# Shaping a minibinder for a magnesium chelatase-related protein

The target is a Mg chelatase-related protein C-terminal domain-containing protein from Planococcaceae.

Target sequence: MCSGQGAVIKARKIQRERYGANYTNGIVPIKLFEETTSFTIKQRKRVQDVSFAEKLSSRSAMKILRLAQTISDLNGEVEMSDQSVEEALQWKIKAAEVHQSLMR

Starting minibinder: PSLEEKVEIGFRAVDAFVRRFLGIEEPEEFAELSEEEKEVIEDKVEDAGYMFVQMVFDRMGIEISDEEFQRVYSRVYAEWRRRARSQ

Backbone model:
Amino acid sequence: MCSGQGAVIKARKIQRERYGANYTNGIVPIKLFEETTSFTIKQRKRVQDVSFAEKLSSRSAMKILRLAQTISDLNGEVEMSDQSVEEALQWKIKAAEVHQSLMR
Amino acid sequence: PSLEEKVEIGFRAVDAFVRRFLGIEEPEEFAELSEEEKEVIEDKVEDAGYMFVQMVFDRMGIEISDEEFQRVYSRVYAEWRRRARSQ
């Protein structure tokens, strides 16, 4: 069995195939996103729980789920891994840090 | 901000993304990667970097349509890739 991956997977191509239009995970309407995404109820609850604890808006929580799907697509996952969800949670914090560094 | 200012801000943000979140702090680190590893990094910058820089724009209060952001980021990514590959 070949253990090496020979192909780089383009998230934008996967997203076009998923939605059938010029939508990305970041802009797709919420109903279509929820109908087509691979995240589980447990993964959604994880993001919601963290978002509540950190006083994030529901819009911000949804952007985290959309980012998690993008990370999952980049990794070529058939079903979204918990690692992709956790990585997405870290990125929201890191974006705030980058914004502050650009302001100095 | 003008179109050119948005591109400059986007480039600074993607540079920060690569250094801080992908862990590639020096140009030589990218240059030493295999072609396959470089392609993985480029895919992450093209797609995940896109969403990350868009989040930074949102926090800065920069009003931009998705269509304009796509055009801005296309230039940002192309410039980032060109510099990364020229090492």

Every structure and outcome here reflects how a computer model sees the interface, and none comes from an experiment.

## Around target K63 and K94

The first trial makes the edit D58Q in the binder's helix 3, and it is expected to hurt. D58 forms a salt bridge with target K63, whereas with glutamine there the binder cannot be placed on the target with confidence. A neutral amide is no substitute for a negative charge, so the starting interface may depend on this pairing.

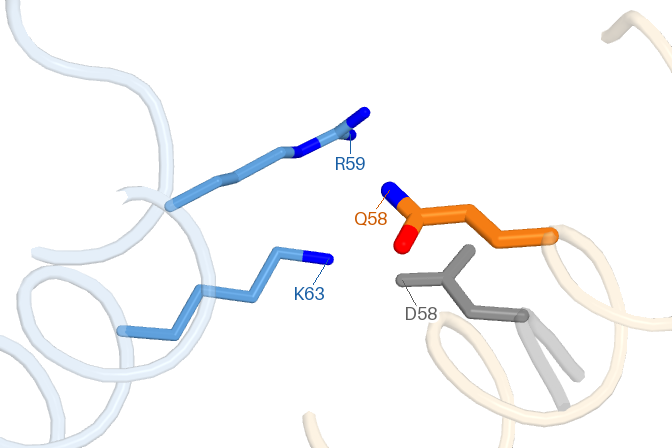
D58Q laid onto the earlier design's pose, with the old side chain in gray, the new one in orange, and target R59 and K63 in blue. These views use one predicted model apiece and draw its polar contacts as dashes; the text counts only contacts that most of the models share.

Over in helix 1, F21D is also expected to hurt. The original phenylalanine rests against target K94, and the variant has no reliable binding pose. Aspartate might seem a natural partner for lysine, but lysine also has a long hydrocarbon stem, which may be what the ring uses.

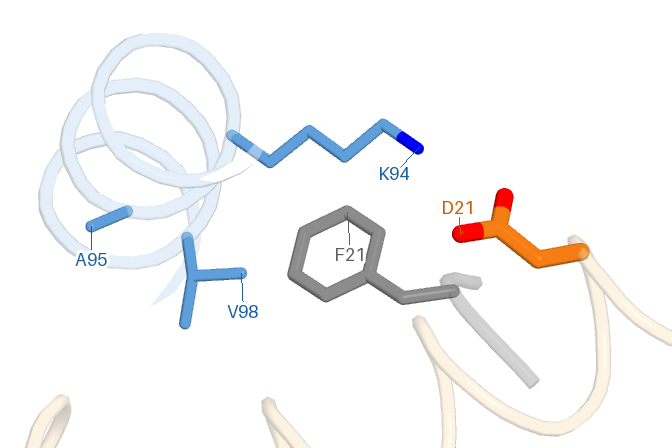
F21D laid onto the earlier design's pose, beside target K94, A95 and V98.

F21G removes that side chain altogether, and the prediction is that it hurts. Again the binder's placement becomes uncertain. Both substitutions suggest that the starting sequence, which remains the working design, needs the ring against target K94 to hold its position.

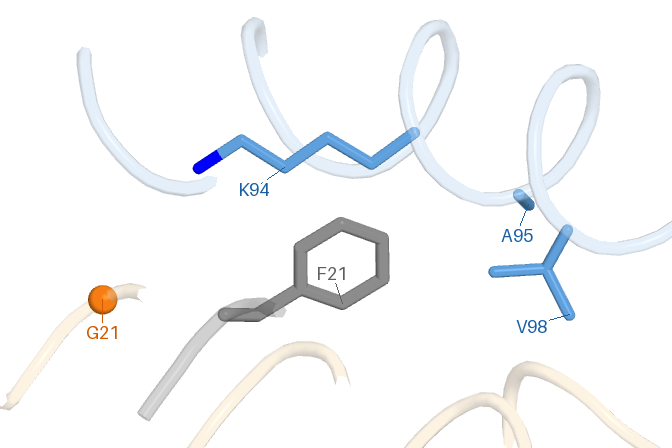
F21G overlaid on the earlier design's pose, with target K94, A95 and V98.

## Helix 3 and the surface around target L67 and L74

The next trial combines D43F and M51I in helix 3, and the pair is expected to help greatly. D43 lay against target K10, while F43 spreads over target V8, A11, R12, T70 and L74. That surface offers plenty of nonpolar carbon, which plausibly suits an aromatic ring better than a small acid. I51 keeps methionine's contacts with target G26, R66 and L67, and trades T70 for K63.

Nearby, binder D47 gains a salt bridge to target R12 and a contact with T24, and binder Y50 meets target G26. Because the edits arrive together, neither can take the credit alone. Both enter the working design.

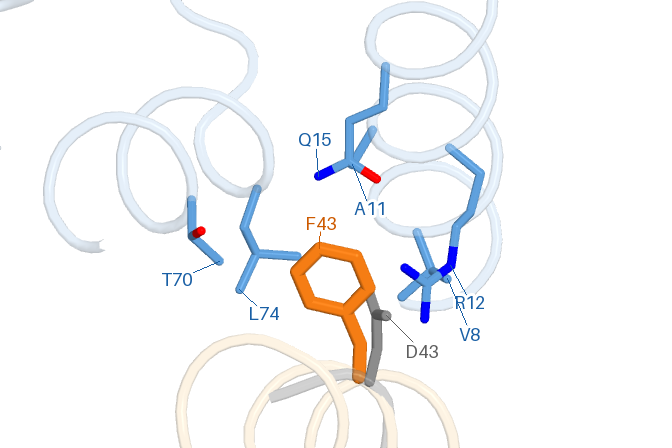
D43F among target V8, A11, R12, Q15, T70 and L74, with the old binder laid onto the new pose.

## Helix 1 beside target W91

F21G is now tried in this new background, where it is expected to help. The phenylalanine was lying against target K94 and V98, and glycine only grazes W91 and K94. Around it, binder L22 settles on target W91, binder A48 leaves that tryptophan, and binder M55 reaches target K92.

The same edit has thus given opposite outcomes. One reading is that once helix 3 is better seated, the ring is no longer needed as a support, and removing it lets its neighbors fit more closely. F21G is carried forward.

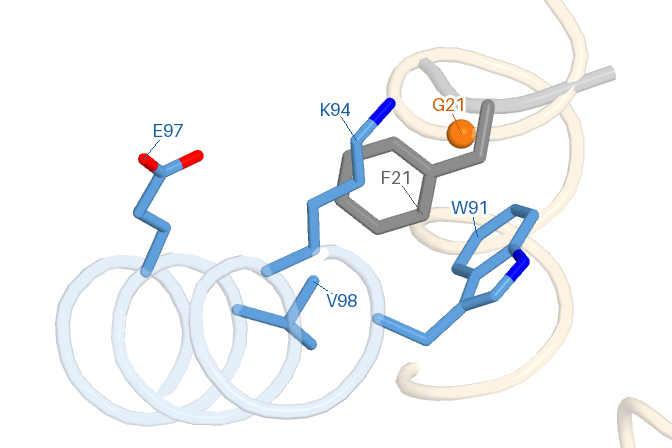
F21G with target W91, K94, E97 and V98.

## Between target G26 and L67

I51D, in helix 3, is expected to hurt badly. Isoleucine nestles against target G26, K63, R66 and L67, but aspartate hardly reaches them, and binder M55 loses target I64 and K92. Despite the positive charges on K63 and R66, this site appears to want hydrocarbon. An acid here would probably give up water without gaining a close partner.

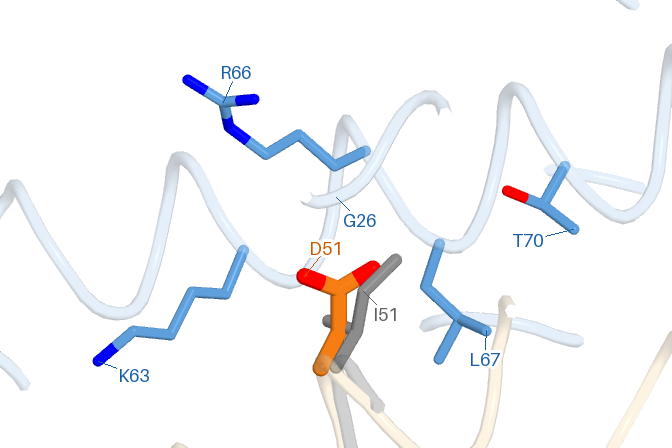
I51D facing target G26, K63, R66, L67 and T70.

## Near target W91 and R12

G21L in helix 1 comes with E46D in helix 3, and together they are expected to hurt. Leucine makes fuller contact with target W91 and K94 than glycine did, but binder L22 loses W91. D46 retains glutamate's salt bridge to target R12, while binder F43 loses target T70. Leucine may displace its neighbor, or the shorter acid may tug on helix 3; this trial cannot separate the two. Neither edit is kept.

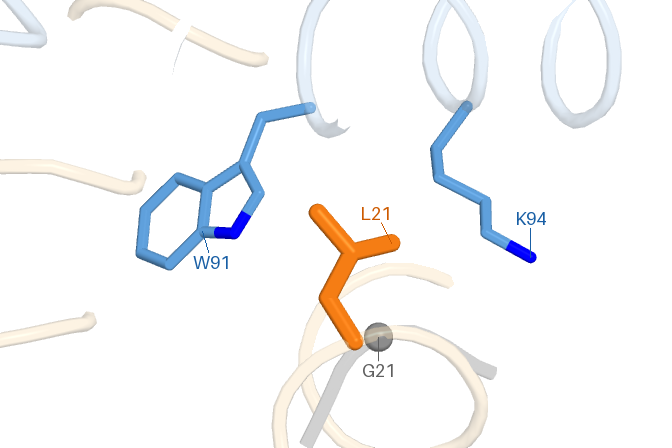
G21L next to target W91 and K94.

## Binder position 54 and target K63

Shortening a helix 3 side chain with Q54S is expected to hurt. Glutamine lies against target K63, and serine keeps that contact and adds a hydrogen bond. Elsewhere, binder M60 gains target L102 and binder M55 loses target I64. The lost packing, or serine's weaker preference for helices, could outweigh the gains, though the contacts give no clear answer.

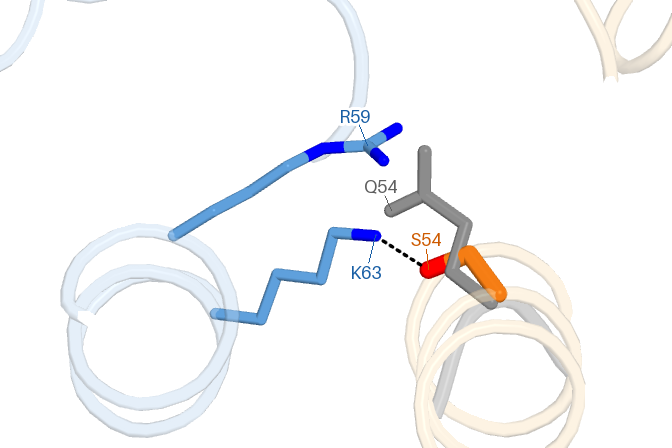
Q54S with target R59 and K63.

With Q54D at the same position, the edit is expected to hurt a great deal. Glutamine's packing on target K63 becomes a salt bridge, which looks attractive, so the contacts do not explain the result. Aspartate is a poor helix former, and it would sit one turn from binder D58, another acid. Either could matter, and the working design keeps Q54.

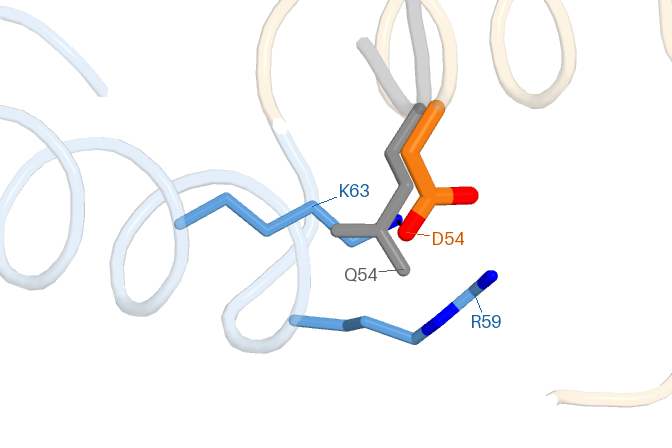
Q54D with target R59 and K63.

## Around target L102 and Q15

I9F enlarges a side chain in helix 1, a change expected to hurt. Isoleucine only skims target L102, while phenylalanine rests on it, yet binder M55 loses target I64. Perhaps making room for the ring at the edge shifts the binder away from a better fit in the middle.

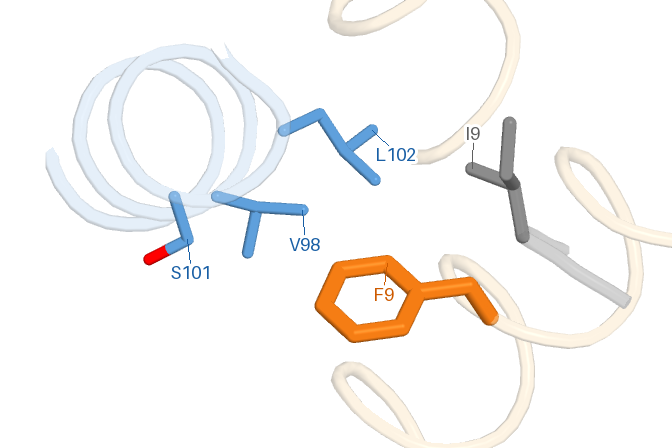
I9F near target V98, S101 and L102, with the old binder laid onto the new pose.

Pairing A13I in helix 1 with D47Q in helix 3 is expected to help. Alanine was scarcely in reach of target V98 and L102, and the larger isoleucine makes a proper nonpolar contact with L102. Q47 gives up aspartate's salt bridge to target R12 for a hydrogen bond to target Q15, while staying against T24. Binder M60 also gains target L102, although binder F43 loses target T70 and binder V56 loses target V98.

Better cover for L102, the new polar partner, or both could be responsible. The two edits join the working design.

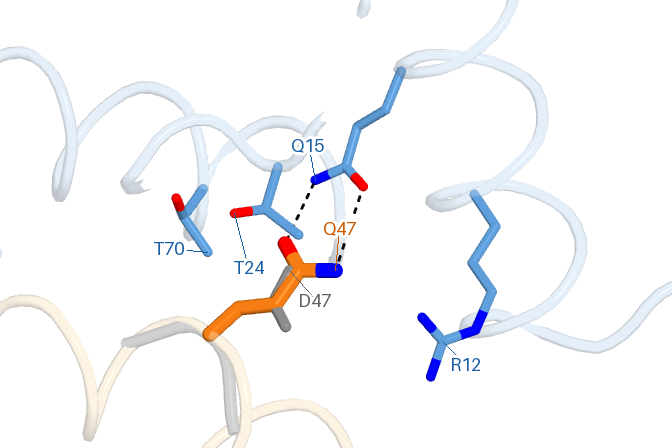
D47Q among target R12, Q15, T24 and T70.

The edit R12K in the binder's helix 1 is expected to make little difference. Arginine leans on target L102, and lysine keeps the charge but only brushes that residue. With binder I13 and M60 also on L102, this contact may be dispensable. The working design retains arginine.

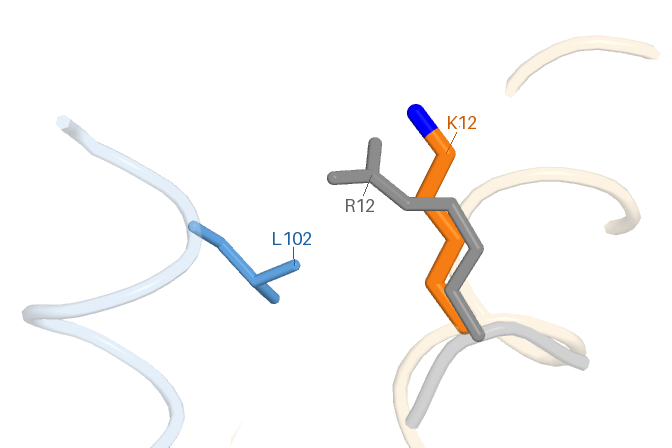
Binder R12K beside target L102.

## Along the target helix from W91 to L102

A16V in helix 1 and R59Q in helix 3 are together expected to neither help nor hurt. Valine sits on target V98 as alanine did. Glutamine preserves arginine's contacts with target A96 and H99 while removing a positive charge close to target K92. Binder V56 regains target V98, but binder L22 and M60 lose target W91 and L102, respectively. Relief of repulsion and lost packing may cancel out, and the pair is not carried forward.

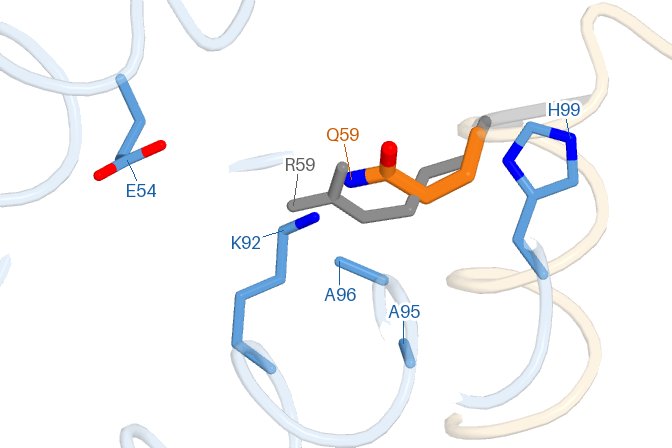
Binder R59Q with target E54, K92, A95, A96 and H99.

The following trial introduces A16Y in helix 1 and V56Y in helix 3, and is expected to hurt. Where alanine touched only target V98, Y16 also reaches E97 and S101 and hydrogen bonds to E97. Y56 keeps valine's contact with target H99 but swaps A95 for L102. Meanwhile binder R59 comes away from target A96 and H99, and binder M55 from target I64. One or both rings may be too bulky for these closely packed helices.

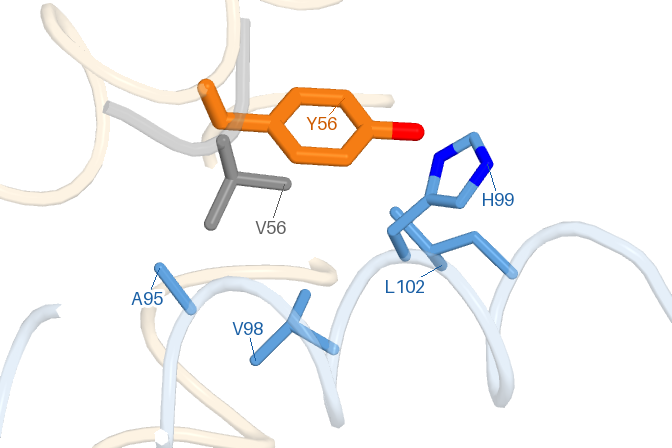
V56Y against target A95, V98, H99 and L102.

## Helix 3 facing target G26, V8 and K63

Placing an aromatic ring in helix 3 with I51F is expected to hurt. Like isoleucine, phenylalanine touches target G26, R66 and L67, but it picks up N25 in place of K63. Binder M55 loses target K63 and I64, and binder M60 loses target L102. Being nonpolar seems insufficient here: the side chain probably also has to be compact enough to leave its neighbors seated.

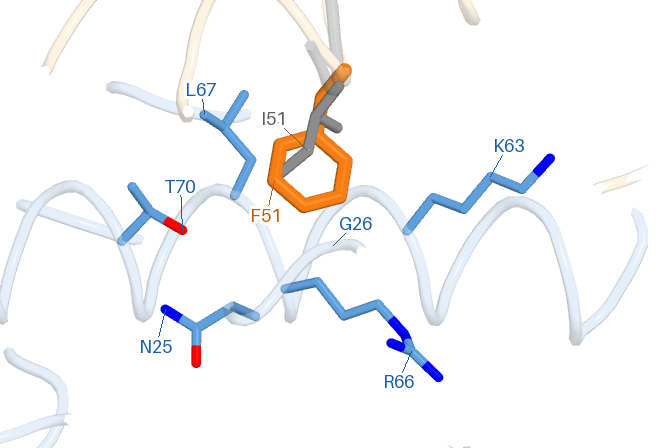
I51F among target N25, G26, K63, R66, L67 and T70.

E39L, toward the beginning of helix 3, leaves predicted binding about where it was. Glutamate makes only glancing contact with target V8, and leucine rests on target Q5 instead. This position probably lies too far toward the rim for the swap to matter, and E39 stays.

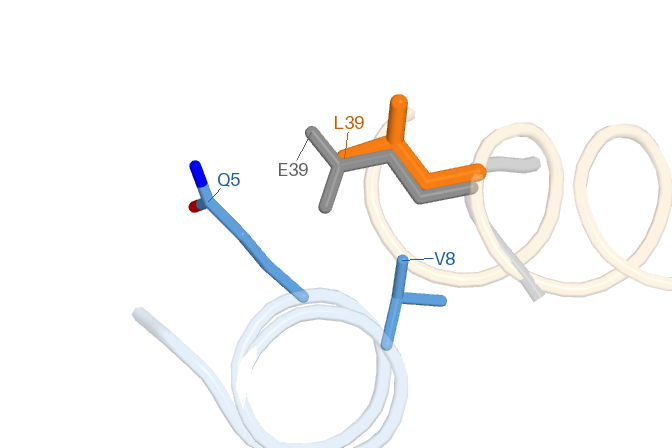
E39L near target Q5 and V8.

Combining I51L and Q54S in helix 3 is expected to have little net effect. Leucine meets target G26, K63, R66 and L67, just as isoleucine does. Serine keeps glutamine's contact with target K63 and again adds a hydrogen bond, while binder M55 again loses target I64.

Q54S alone was unfavorable in an earlier working design, so leucine may compensate, or the newer background may be more tolerant. Losing the I64 contact evidently does not always carry a net cost. Neither edit is adopted.

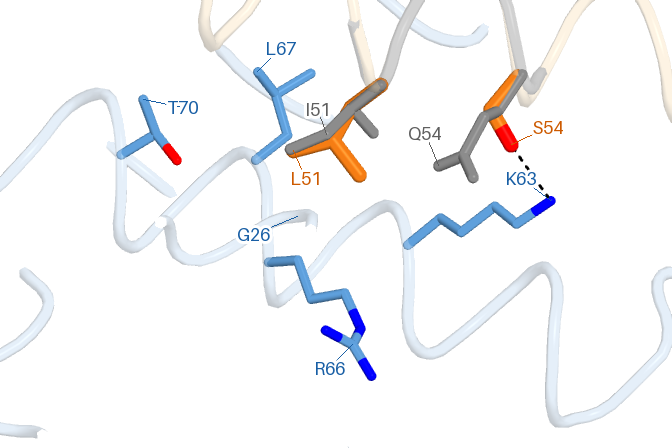
I51L and Q54S with target G26, K63, R66, L67 and T70.

## The whole interface

The best design of the series carries A13I, F21G, D43F, D47Q and M51I. It is predicted to bind far better than the starting minibinder, and its interface is modelled with confidence.

Final sequence: PSLEEKVEIGFRIVDAFVRRGLGIEEPEEFAELSEEEKEVIEFKVEQAGYIFVQMVFDRMGIEISDEEFQRVYSRVYAEWRRRARSQ

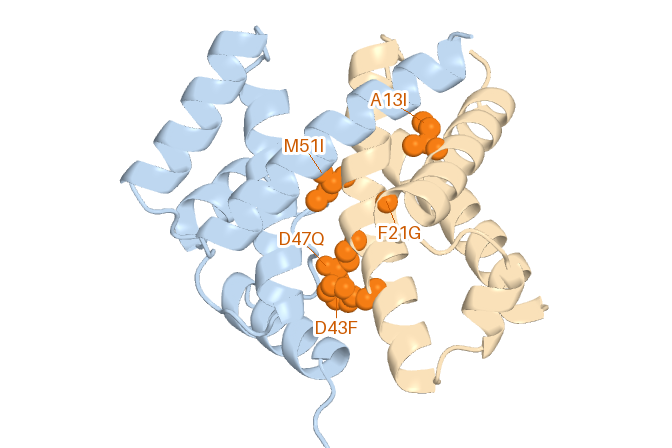
The whole final complex, with the target in pale blue, the binder in pale orange, and side chains that differ from the start as orange spheres.

The predictions favor a binder whose helix 3 presents a long nonpolar face. That means an aromatic ring at position 43 for the patch around target V8, A11 and L74, and a branched aliphatic side chain at 51 between target G26 and L67. Binder Y50 covers target G26 and I27, while binder F52, M55, V56 and M60 line the target helix running from W91 to L102.

Polar side chains flank this face. Binder E46 and D58 supply acids for target R12 and K63, and binder R20 pairs with target E97. Neutral glutamine is favored at 54, and the best design also uses it at 47 to meet target Q15. From helix 1, nonpolar I13 and A16 meet target L102 and V98, and binder F17 and L22 share target W91. Glycine at 21 is favored only with the edits at 43 and 51 in place.

The predictions argue most strongly against aspartate at 51 or 54, even with positive target residues nearby. They also disfavor phenylalanine at 9 or 51, paired tyrosines at 16 and 56, and, at least in the starting design, removing the charge at 58. An added contact or salt bridge is worth judging by how the rest of the modelled interface fits around it.